# Reading the interface between a minibinder and Orf5

The surface covered on Orf5, a protein from Cyanobacteriota, combines a helical face rich in charged side chains with neighbouring loops, one of them near the N-terminus. A 73-residue minibinder lies across it, using two helices and the loop that joins them.

Target sequence: MKVNGNGRAKILTSDELRRLFSDGFTTPRDRVLFGICLFTGCRVSEALALQTTDIKGETLTFRKSTTKGKLKTRVVDIQPGLAALMADYHPKPGTLFPGMRGVSDRLTRYAADKILRDAAKRIGLEGISTHSFRRTALNQMSSAGIPLRHIQEISGHNDLGTLQRYLEVTPEQRRKAVSVIGF

Starting binder: NLKKLIIKFKEYAKIYRILPDLYEKLTNEYADDDGEGVDQEKFSKAYDEEMKPYIDENEKLQKEIEEEKKKLQ

Predicted starting complex, target first:
């Protein structure tokens, strides 16, 4: 069955997420990797670049080099669900997601995609990609009524116009939104 | 035959190192969300055309390597 219109990565339902994290992923490392993507809305490349020192108490720090050679960072809180996943993962100090010994210093985007494809296959889930977690996170925050400016701060988008193209409102959502108005 | 095993392992390693770079190329080429994600339909087609043959060959090589290793033991 084809995706219904735009060819973009699937947005995951709560039931699909539960199945994926419980039955699809088989290791704490994989659950933490994609848990970070889901619970922070970060790009998979940002999660793969993390060092153990980027975890400080209840926050994660994501780093990005700018074209001016300066380091840009953003800090995202570690919410309880992510903290629970991280409690089972015990990496050595250094790269948070190490690569294959003797081949790469850290897990590659290709390897992350393969892990996800294998996990999806185990639970019969189609149409997902590593970007599905970021899309799902942004969608869930928007559906919960979080202002786009707050979502932007978490997601690291440079431009609100870019972000809004992935946040659509259905007629049902419009009806529900006004239904909370009252006294 | 150790020489045969070494040849197969070298080819396996060569393909294994190509795949991450090719994956990066395809994700960049078919970006669909302001460079944040990919056009899934176009990416999946390109993946099946350009990457899957290498992936399948590496899976075949991996099996052959394991068989040759057993012959040496």
């Amino acid at each position: 069955m084809k995706v219904n219109g735009n060819g973009r990565a699937k947005i995951l339902t709560s039931d699909e997420l539960r199945r994926l994290f419980s039955d699809g992923f088989t290791t704490p490392r994989d659950r933490v990797l994609f848990g970070i993507c889901l619970f922070t809305g970060c790009r998979v490349s940002e999660a793969l670049a993390l060092q153990t020192t980027d975890i400080k108490g209840e926050t994660l720090t994501f780093r990005k080099s700018t074209t001016k050679g300066k380091l840009k960072t953003r800090v995202v809180d570690i919410q309880p669900g992510l903290a629970a996943l991280m409690a089972d993962y015990h990496p050595k100090p250094g790269t948070l997601f190490p690569g294959m010994r003797g081949v790469s210093d850290r897990l590659t985007r290709y390897a992350a995609d393969k892990i996800l494809r294998d996990a999806a296959k185990r639970i019969g889930l189609e149409g997902i990609s590593t970007h599905s977690f970021r899309r799902t996170a942004l969608n869930q925050m928007s559906s919960a009524g979080i202002p786009l400016r707050h979502i932007q701060e978490i997601s690291g988008h440079n431009d609100l116009g870019t972000l809004q193209r992935y946040l659509e409102v259905t007629p049902e959502q419009r009806r529900k939104a006004v239904s909370v108005i009252g006294f | 035959n150790l020489k045969k095993l070494i040849i197969k392992f070298k080819e396996y390693a060569k393909i294994y190192r190509i795949l991450p770079d090719l994956y990066e190329k395809l994700t960049n080429e078919y970006a669909d969300d302001d460079g944040e994600g990919v056009d899934q339909e176009k990416f999946s087609k390109a993946y099946d055309e350009e990457m899957k043959p290498y992936i399948d060959e590496n899976e075949k090589l991996q099996k052959e390597i394991e068989e040759e290793k057993k012959k040496l033991q």

At the start, binder helix 1 rests against the target's Met100, Thr108, Arg109, Tyr110 and Asp113. The binder's loop reaches target Arg43, His131 and Arg134, while helix 2 meets target Gly7, Arg8, Tyr110 and Arg117.

Nothing here is measured: the structures are computed, and each mutation's effect is deduced from how a predictive model rates the interface. Every mutation is in the binder, and each variant is compared with the parent, the best design up to that point.

## The connecting loop and the start of helix 2

What does p.Asp39Thr do at the end of the loop?

Prediction: The variant is less likely to bind, by the model, and is dropped. Binder Asp39 has no stable contact with the target, yet with threonine the complex cannot be placed reliably. Contacts do not explain this; aspartate often caps the start of a helix and may support the binder's own shape.

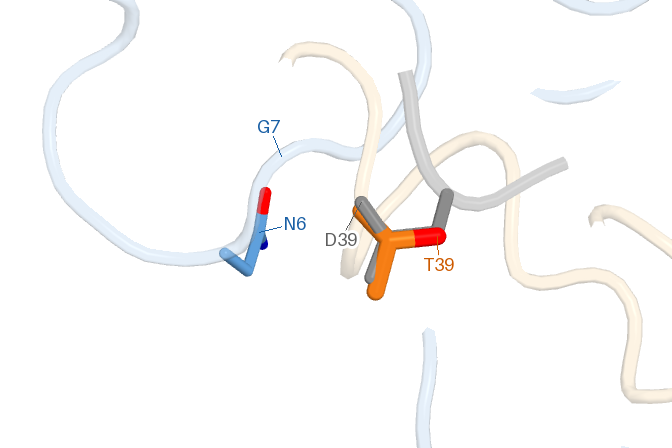
The p.Asp39Thr variant is laid onto the parent's pose near target Asn6 and Gly7, with the old side chain gray, the new one orange and target residues blue. Here and below, any dashes link polar atoms that lie close in one sampled model; a bond that most other predictions lack is treated as absent in the text.

How does p.Asp32Leu, earlier in the loop, fare?

Prediction: The model finds binding far more likely, and this variant becomes the parent. The aspartate has no steady partner, whereas leucine lies against target Arg8, whose long side chain offers a partly nonpolar surface. Binder Asp34 also gains a salt bridge to Arg8, and binder Gln40 reaches target Ala9. These gains appear to outweigh lost hydrogen bonds from binder Thr27 to target Arg109 and binder Asp34 to target Thr162.

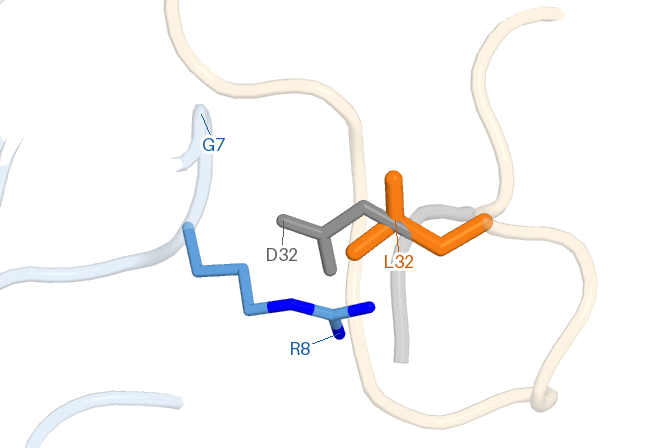
The p.Asp32Leu site is shown with target Gly7 and Arg8.

What follows from adding a methyl group with p.Gly37Ala?

Prediction: Binding becomes far less likely in the model, so glycine stays. Binder Gly37 only grazes target His131, but the alanine variant has no dependable pose. The loop may need a backbone bend that glycine adopts more easily than other residues.

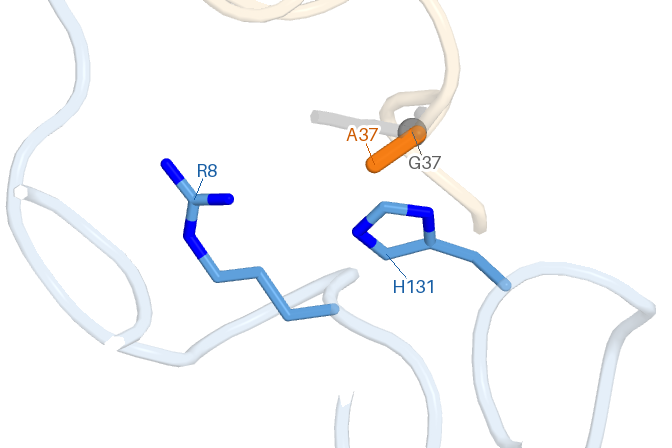
Target Arg8 and His131 are drawn around p.Gly37Ala.

What happens when p.Gln40Glu puts a charge near the start of helix 2?

Prediction: This variant is more likely to bind, by the model, and is carried forward. Both residues sit against target Val3, Gly7, Arg8 and Ala9 and share a backbone hydrogen bond with Gly7. Glutamate adds a hydrogen bond to target Ser129, a possible but unproven source of the gain.

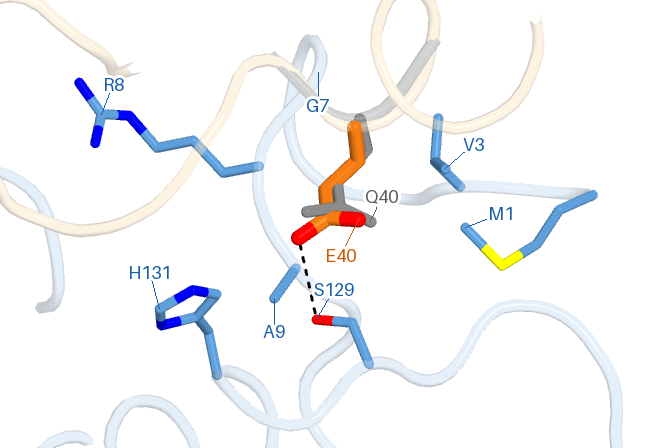
The p.Gln40Glu site appears with target Val3, Gly7, Arg8, Ala9 and Ser129.

What is the effect of p.Val38Ile in the loop?

Prediction: The modelled likelihood of binding falls, and valine is retained. Binder Val38 brushes target Gly7 and His131, while the larger isoleucine settles against His131. The closer contact brings no benefit, and the contacts leave the decline unexplained.

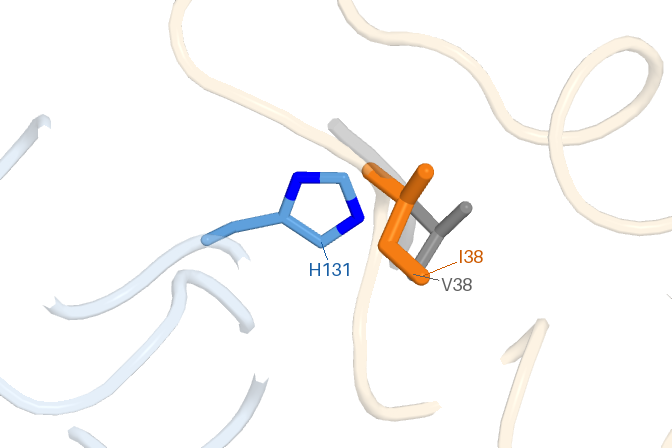
The p.Val38Ile site is shown beside target His131.

How does p.Leu32Met compare with the parent?

Prediction: Methionine makes binding less likely, by the model, so Leu32 remains. Both side chains touch target Arg8. Leucine's branched, less flexible shape may fit better, although the contacts alone do not separate them.

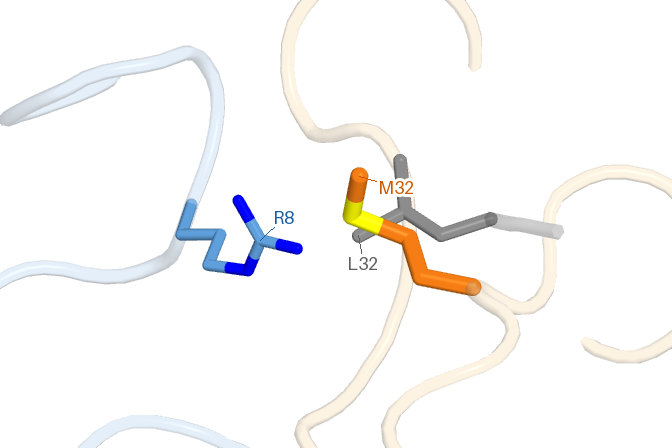
Target Arg8 is drawn next to p.Leu32Met.

What comes of exchanging a charged loop residue through p.Glu36Val?

Prediction: The model rates binding about equally likely, and the parent stands. Binder Glu36 forms salt bridges with target Arg43 and Arg134 and hydrogen bonds with target His157 and Tyr166. Valine instead nestles against target Arg134, Arg135 and Tyr166. The loop's other contacts shift: binder Gly35 gains a backbone hydrogen bond to target Arg43, while binder Leu32 leaves target Arg8. The new arrangement seems to compensate for the missing charge.

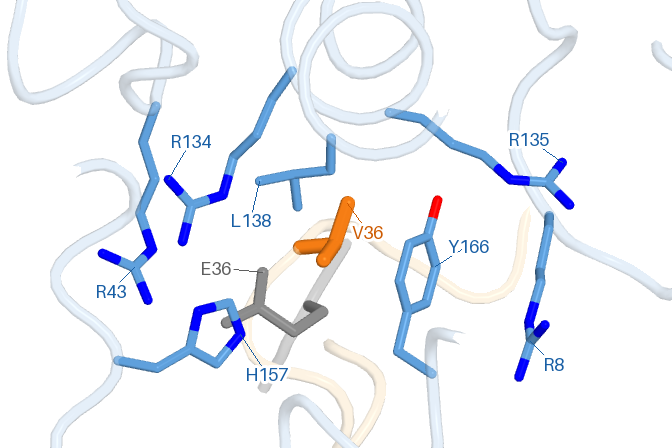
The p.Glu36Val site is shown with target Arg43, Arg134, Arg135, His157 and Tyr166.

Where does p.Gly37Leu leave the design?

Prediction: It is far less likely to bind, by the model, and is set aside. The glycine's light touch on target His131 gives way to an equally faint one on target Gly7. Binder Leu32 and Asp34 both lose target Arg8, and Asp34 also loses a salt bridge to target Arg165. Together with alanine, this suggests that a side chain here disturbs the loop.

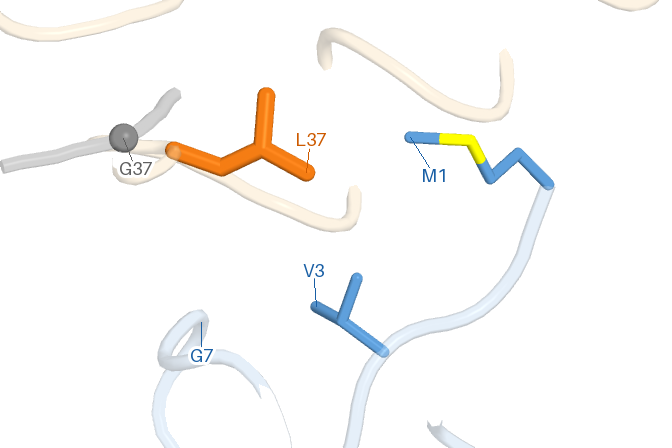
For p.Gly37Leu, the parent is laid onto the new pose near target Met1, Val3 and Gly7.

## The face of helix 1

What does p.Pro20Asn do within helix 1?

Prediction: Binding is more likely according to the model, making this the new parent. Asparagine keeps the proline's contacts with target Thr108 and Tyr110 and adds a hydrogen bond to Thr108. Binder Tyr12 now reaches target Met100, binder Tyr16 meets target Tyr110, and binder Glu36 gains a backbone hydrogen bond to target His131. Both the added polar group and the removal of a helix-straining proline could contribute.

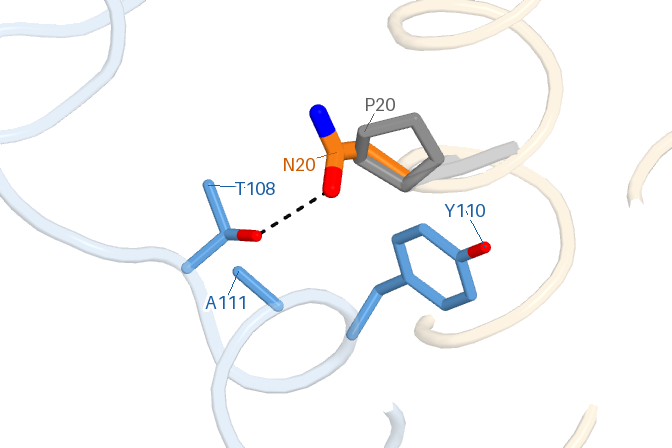
Target Thr108, Tyr110 and Ala111 surround p.Pro20Asn.

How does the charge reversal p.Arg17Glu turn out?

Prediction: The modelled chance of binding hardly moves, so arginine stays. Binder Arg17 skims target Gly102 and Val103, and glutamate rests on Val103. Neither forms a salt bridge with the target, which may be why charge matters little here.

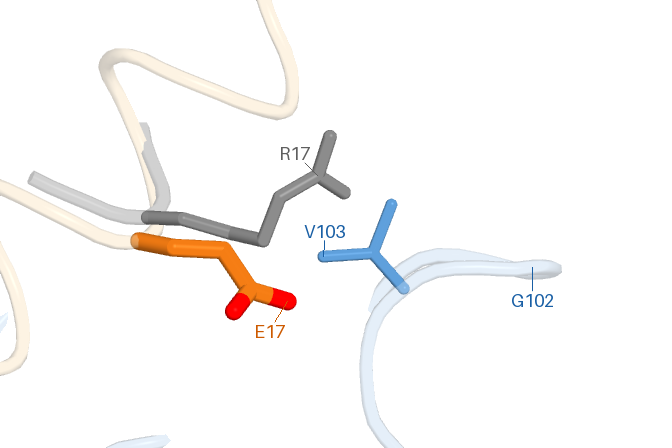
The p.Arg17Glu site is shown with target Gly102 and Val103.

What results from placing an aromatic ring in helix 1 with p.Leu19Tyr?

Prediction: The variant is far less likely to bind, by the model, and is discarded. Tyrosine touches target Tyr110, as leucine does. However, binder Tyr23 loses its hydrogen bond to target Asp113, and binder Ile55 and Glu59 both lose target Lys114. The larger ring probably displaces its neighbours on both helices.

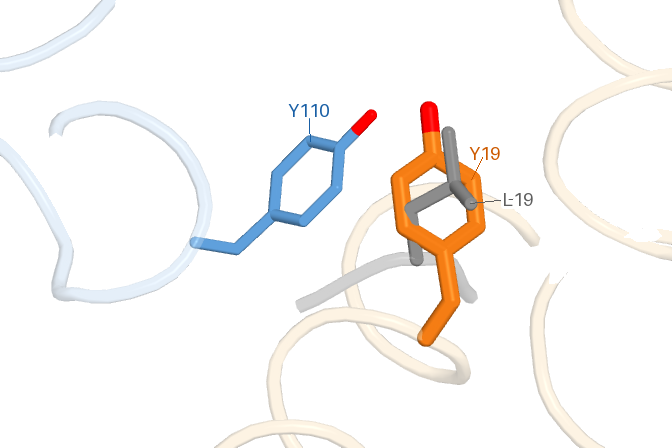
Target Tyr110 is drawn beside p.Leu19Tyr.

And what of p.Arg17Trp, another aromatic substitution?

Prediction: By the model, binding is about as likely as before, and the parent is kept. Where arginine makes only glancing contact, tryptophan covers target Val103, Ser104 and Thr108 and hydrogen-bonds to the Val103 backbone. Binder Phe9 and Ala13 also gain contacts with that target loop. Position 17 thus seems tolerant, with little reward for extra contact.

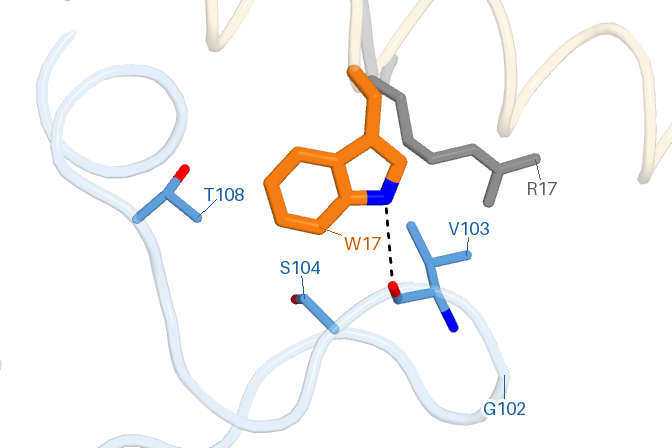
The p.Arg17Trp site appears with target Gly102, Val103, Ser104 and Thr108.

How does the model respond to p.Tyr23Arg?

Prediction: It judges binding far less likely, so tyrosine is retained. Binder Tyr23 lies against target Arg109, Tyr110 and Asp113 and hydrogen-bonds to Asp113. Arginine could in principle pair with that aspartate, but no convincing pose emerges. Losing the ring and bringing positive charge near target Arg109 may both count against it.

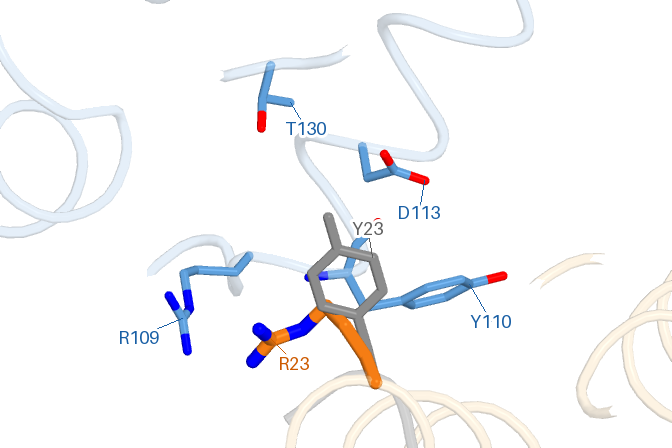
The p.Tyr23Arg variant is laid onto the parent's pose by target Arg109, Tyr110 and Asp113.

## Helix 2 and the adjoining loop

What does p.Met51Tyr do in helix 2?

Prediction: Binding is far less likely by the model's estimate, and methionine remains. Binder Met51 leans on target Tyr110, whereas tyrosine holds no consistent target contact. A new hydrogen bond from binder Ser44 to the backbone of target Met1 does not compensate. The rigid ring may not fit where flexible methionine does.

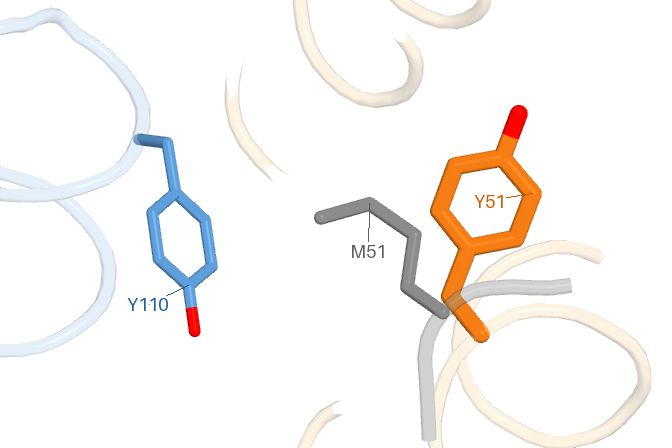
The p.Met51Tyr site is shown with target Tyr110.

What is the effect of shortening an acidic side chain with p.Glu59Asp?

Prediction: The model sees essentially the same chance of binding, so the mutation is not adopted. Both acids form a salt bridge with target Lys114. Aspartate avoids glutamate's close approach to the like-charged target Asp118, without evident benefit.

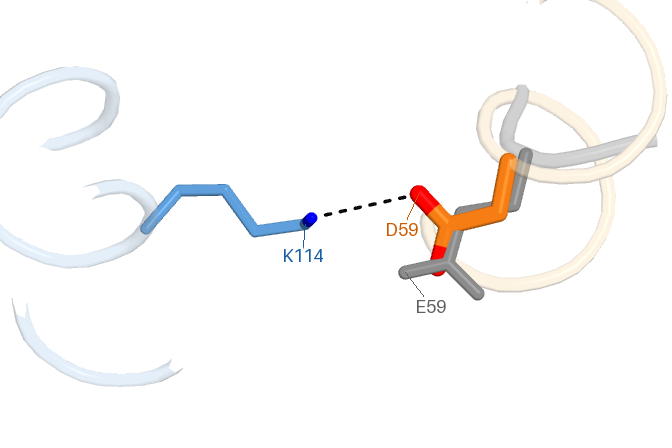
Target Lys114 is drawn alongside p.Glu59Asp.

Back in the loop, how does p.Glu36Arg fare?

Prediction: This variant is far less likely to bind, by the model, and is rejected. Binder Glu36 pairs with target Arg43 and Arg134 and hydrogen-bonds to target His131, His157 and Tyr166; with arginine, the binder's placement becomes uncertain. Since valine is tolerated, the likely problem is a long, positive side chain among arginines rather than simply the missing acid.

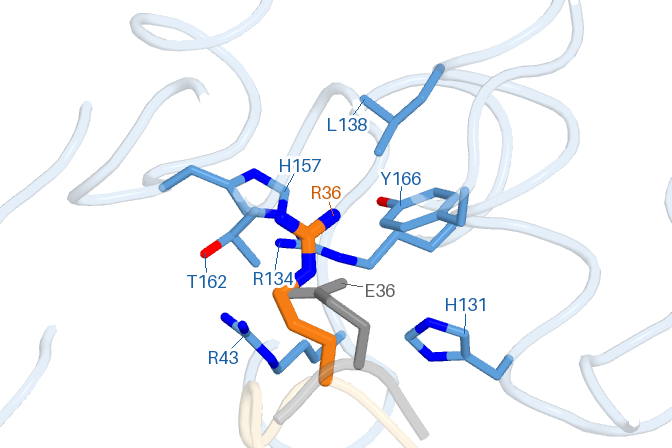
The p.Glu36Arg variant is laid onto the parent's pose near target Arg43, His131, Arg134, His157 and Tyr166.

What happens when p.Glu40Gln restores the starting residue?

Prediction: Binding is roughly as likely as for the parent in the model, and Glu40 stays. Glutamine keeps the contacts with target Gly7, Arg8 and Ala9 but lacks the hydrogen bond to target Ser129, and binder Asn20 loses its contact with target Tyr110. Glutamate's earlier advantage therefore looks modest or dependent on the surrounding sequence.

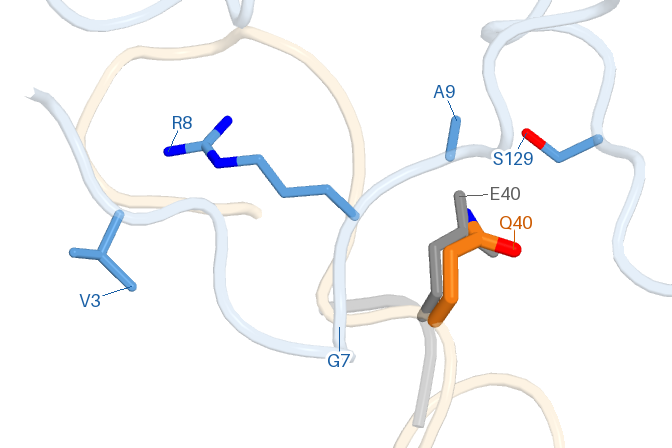
The p.Glu40Gln site appears with target Gly7, Arg8, Ala9 and Ser129.

How does p.Met51Arg affect the design?

Prediction: The model makes it less likely to bind, and Met51 is kept. Arginine gives up the contact with target Tyr110 and sits near the like-charged target Arg117. Binder Tyr47 picks up target Tyr110, but binder Ile55 loses both that residue and target Lys114. Like tyrosine, arginine apparently cannot replace methionine's nonpolar fit.

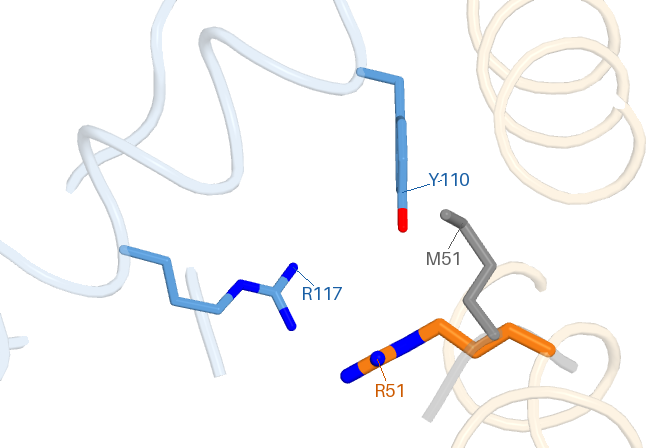
Target Tyr110 and Arg117 are drawn around p.Met51Arg.

## What Orf5 wants from a binder

The best design carries p.Asp32Leu, p.Gln40Glu and p.Pro20Asn. By the model, it is far more likely to bind than the starting design, and its interface is predicted with confidence.

Final binder: NLKKLIIKFKEYAKIYRILNDLYEKLTNEYALDDGEGVDEEKFSKAYDEEMKPYIDENEKLQKEIEEEKKKLQ

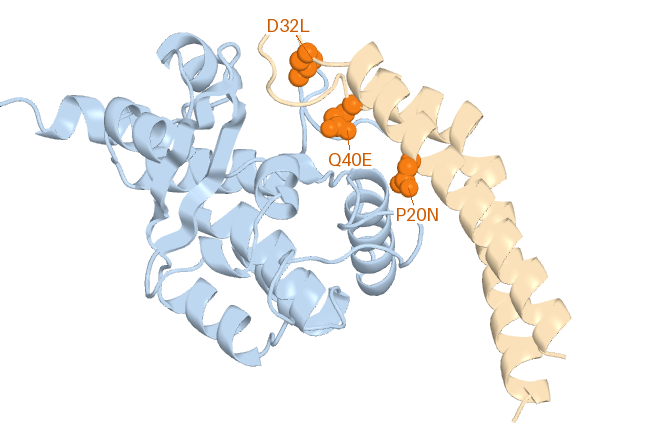
The whole final complex shows the target in pale blue, the binder in pale orange and the side chains that differ from the start as orange spheres.

The predictions favor a close-fitting cluster around target Tyr110, formed by binder Tyr16, Leu19, Asn20, Tyr23, Met51 and Ile55. They prefer aliphatic side chains at 19 and 51, tyrosine at 23 to reach target Asp113, and asparagine over proline at 20, beside target Thr108. Either acid at binder position 59 pairs with target Lys114, while position 17 accepts very different side chains.

In the binder's loop, the predictions favor leucine at 32 against target Arg8, with Asp34 supplying a salt bridge. Glutamate or valine suits position 36 near target Arg134, and glutamate has at most a context-dependent edge over glutamine at 40.

By the model, the changes to avoid are tyrosine at binder positions 19 and 51, and arginine at 23, 36 and 51, each of which faces a target arginine. The predictions also favor keeping binder Gly37, Val38 and Asp39, which touch the target little but may shape the loop for its neighbours.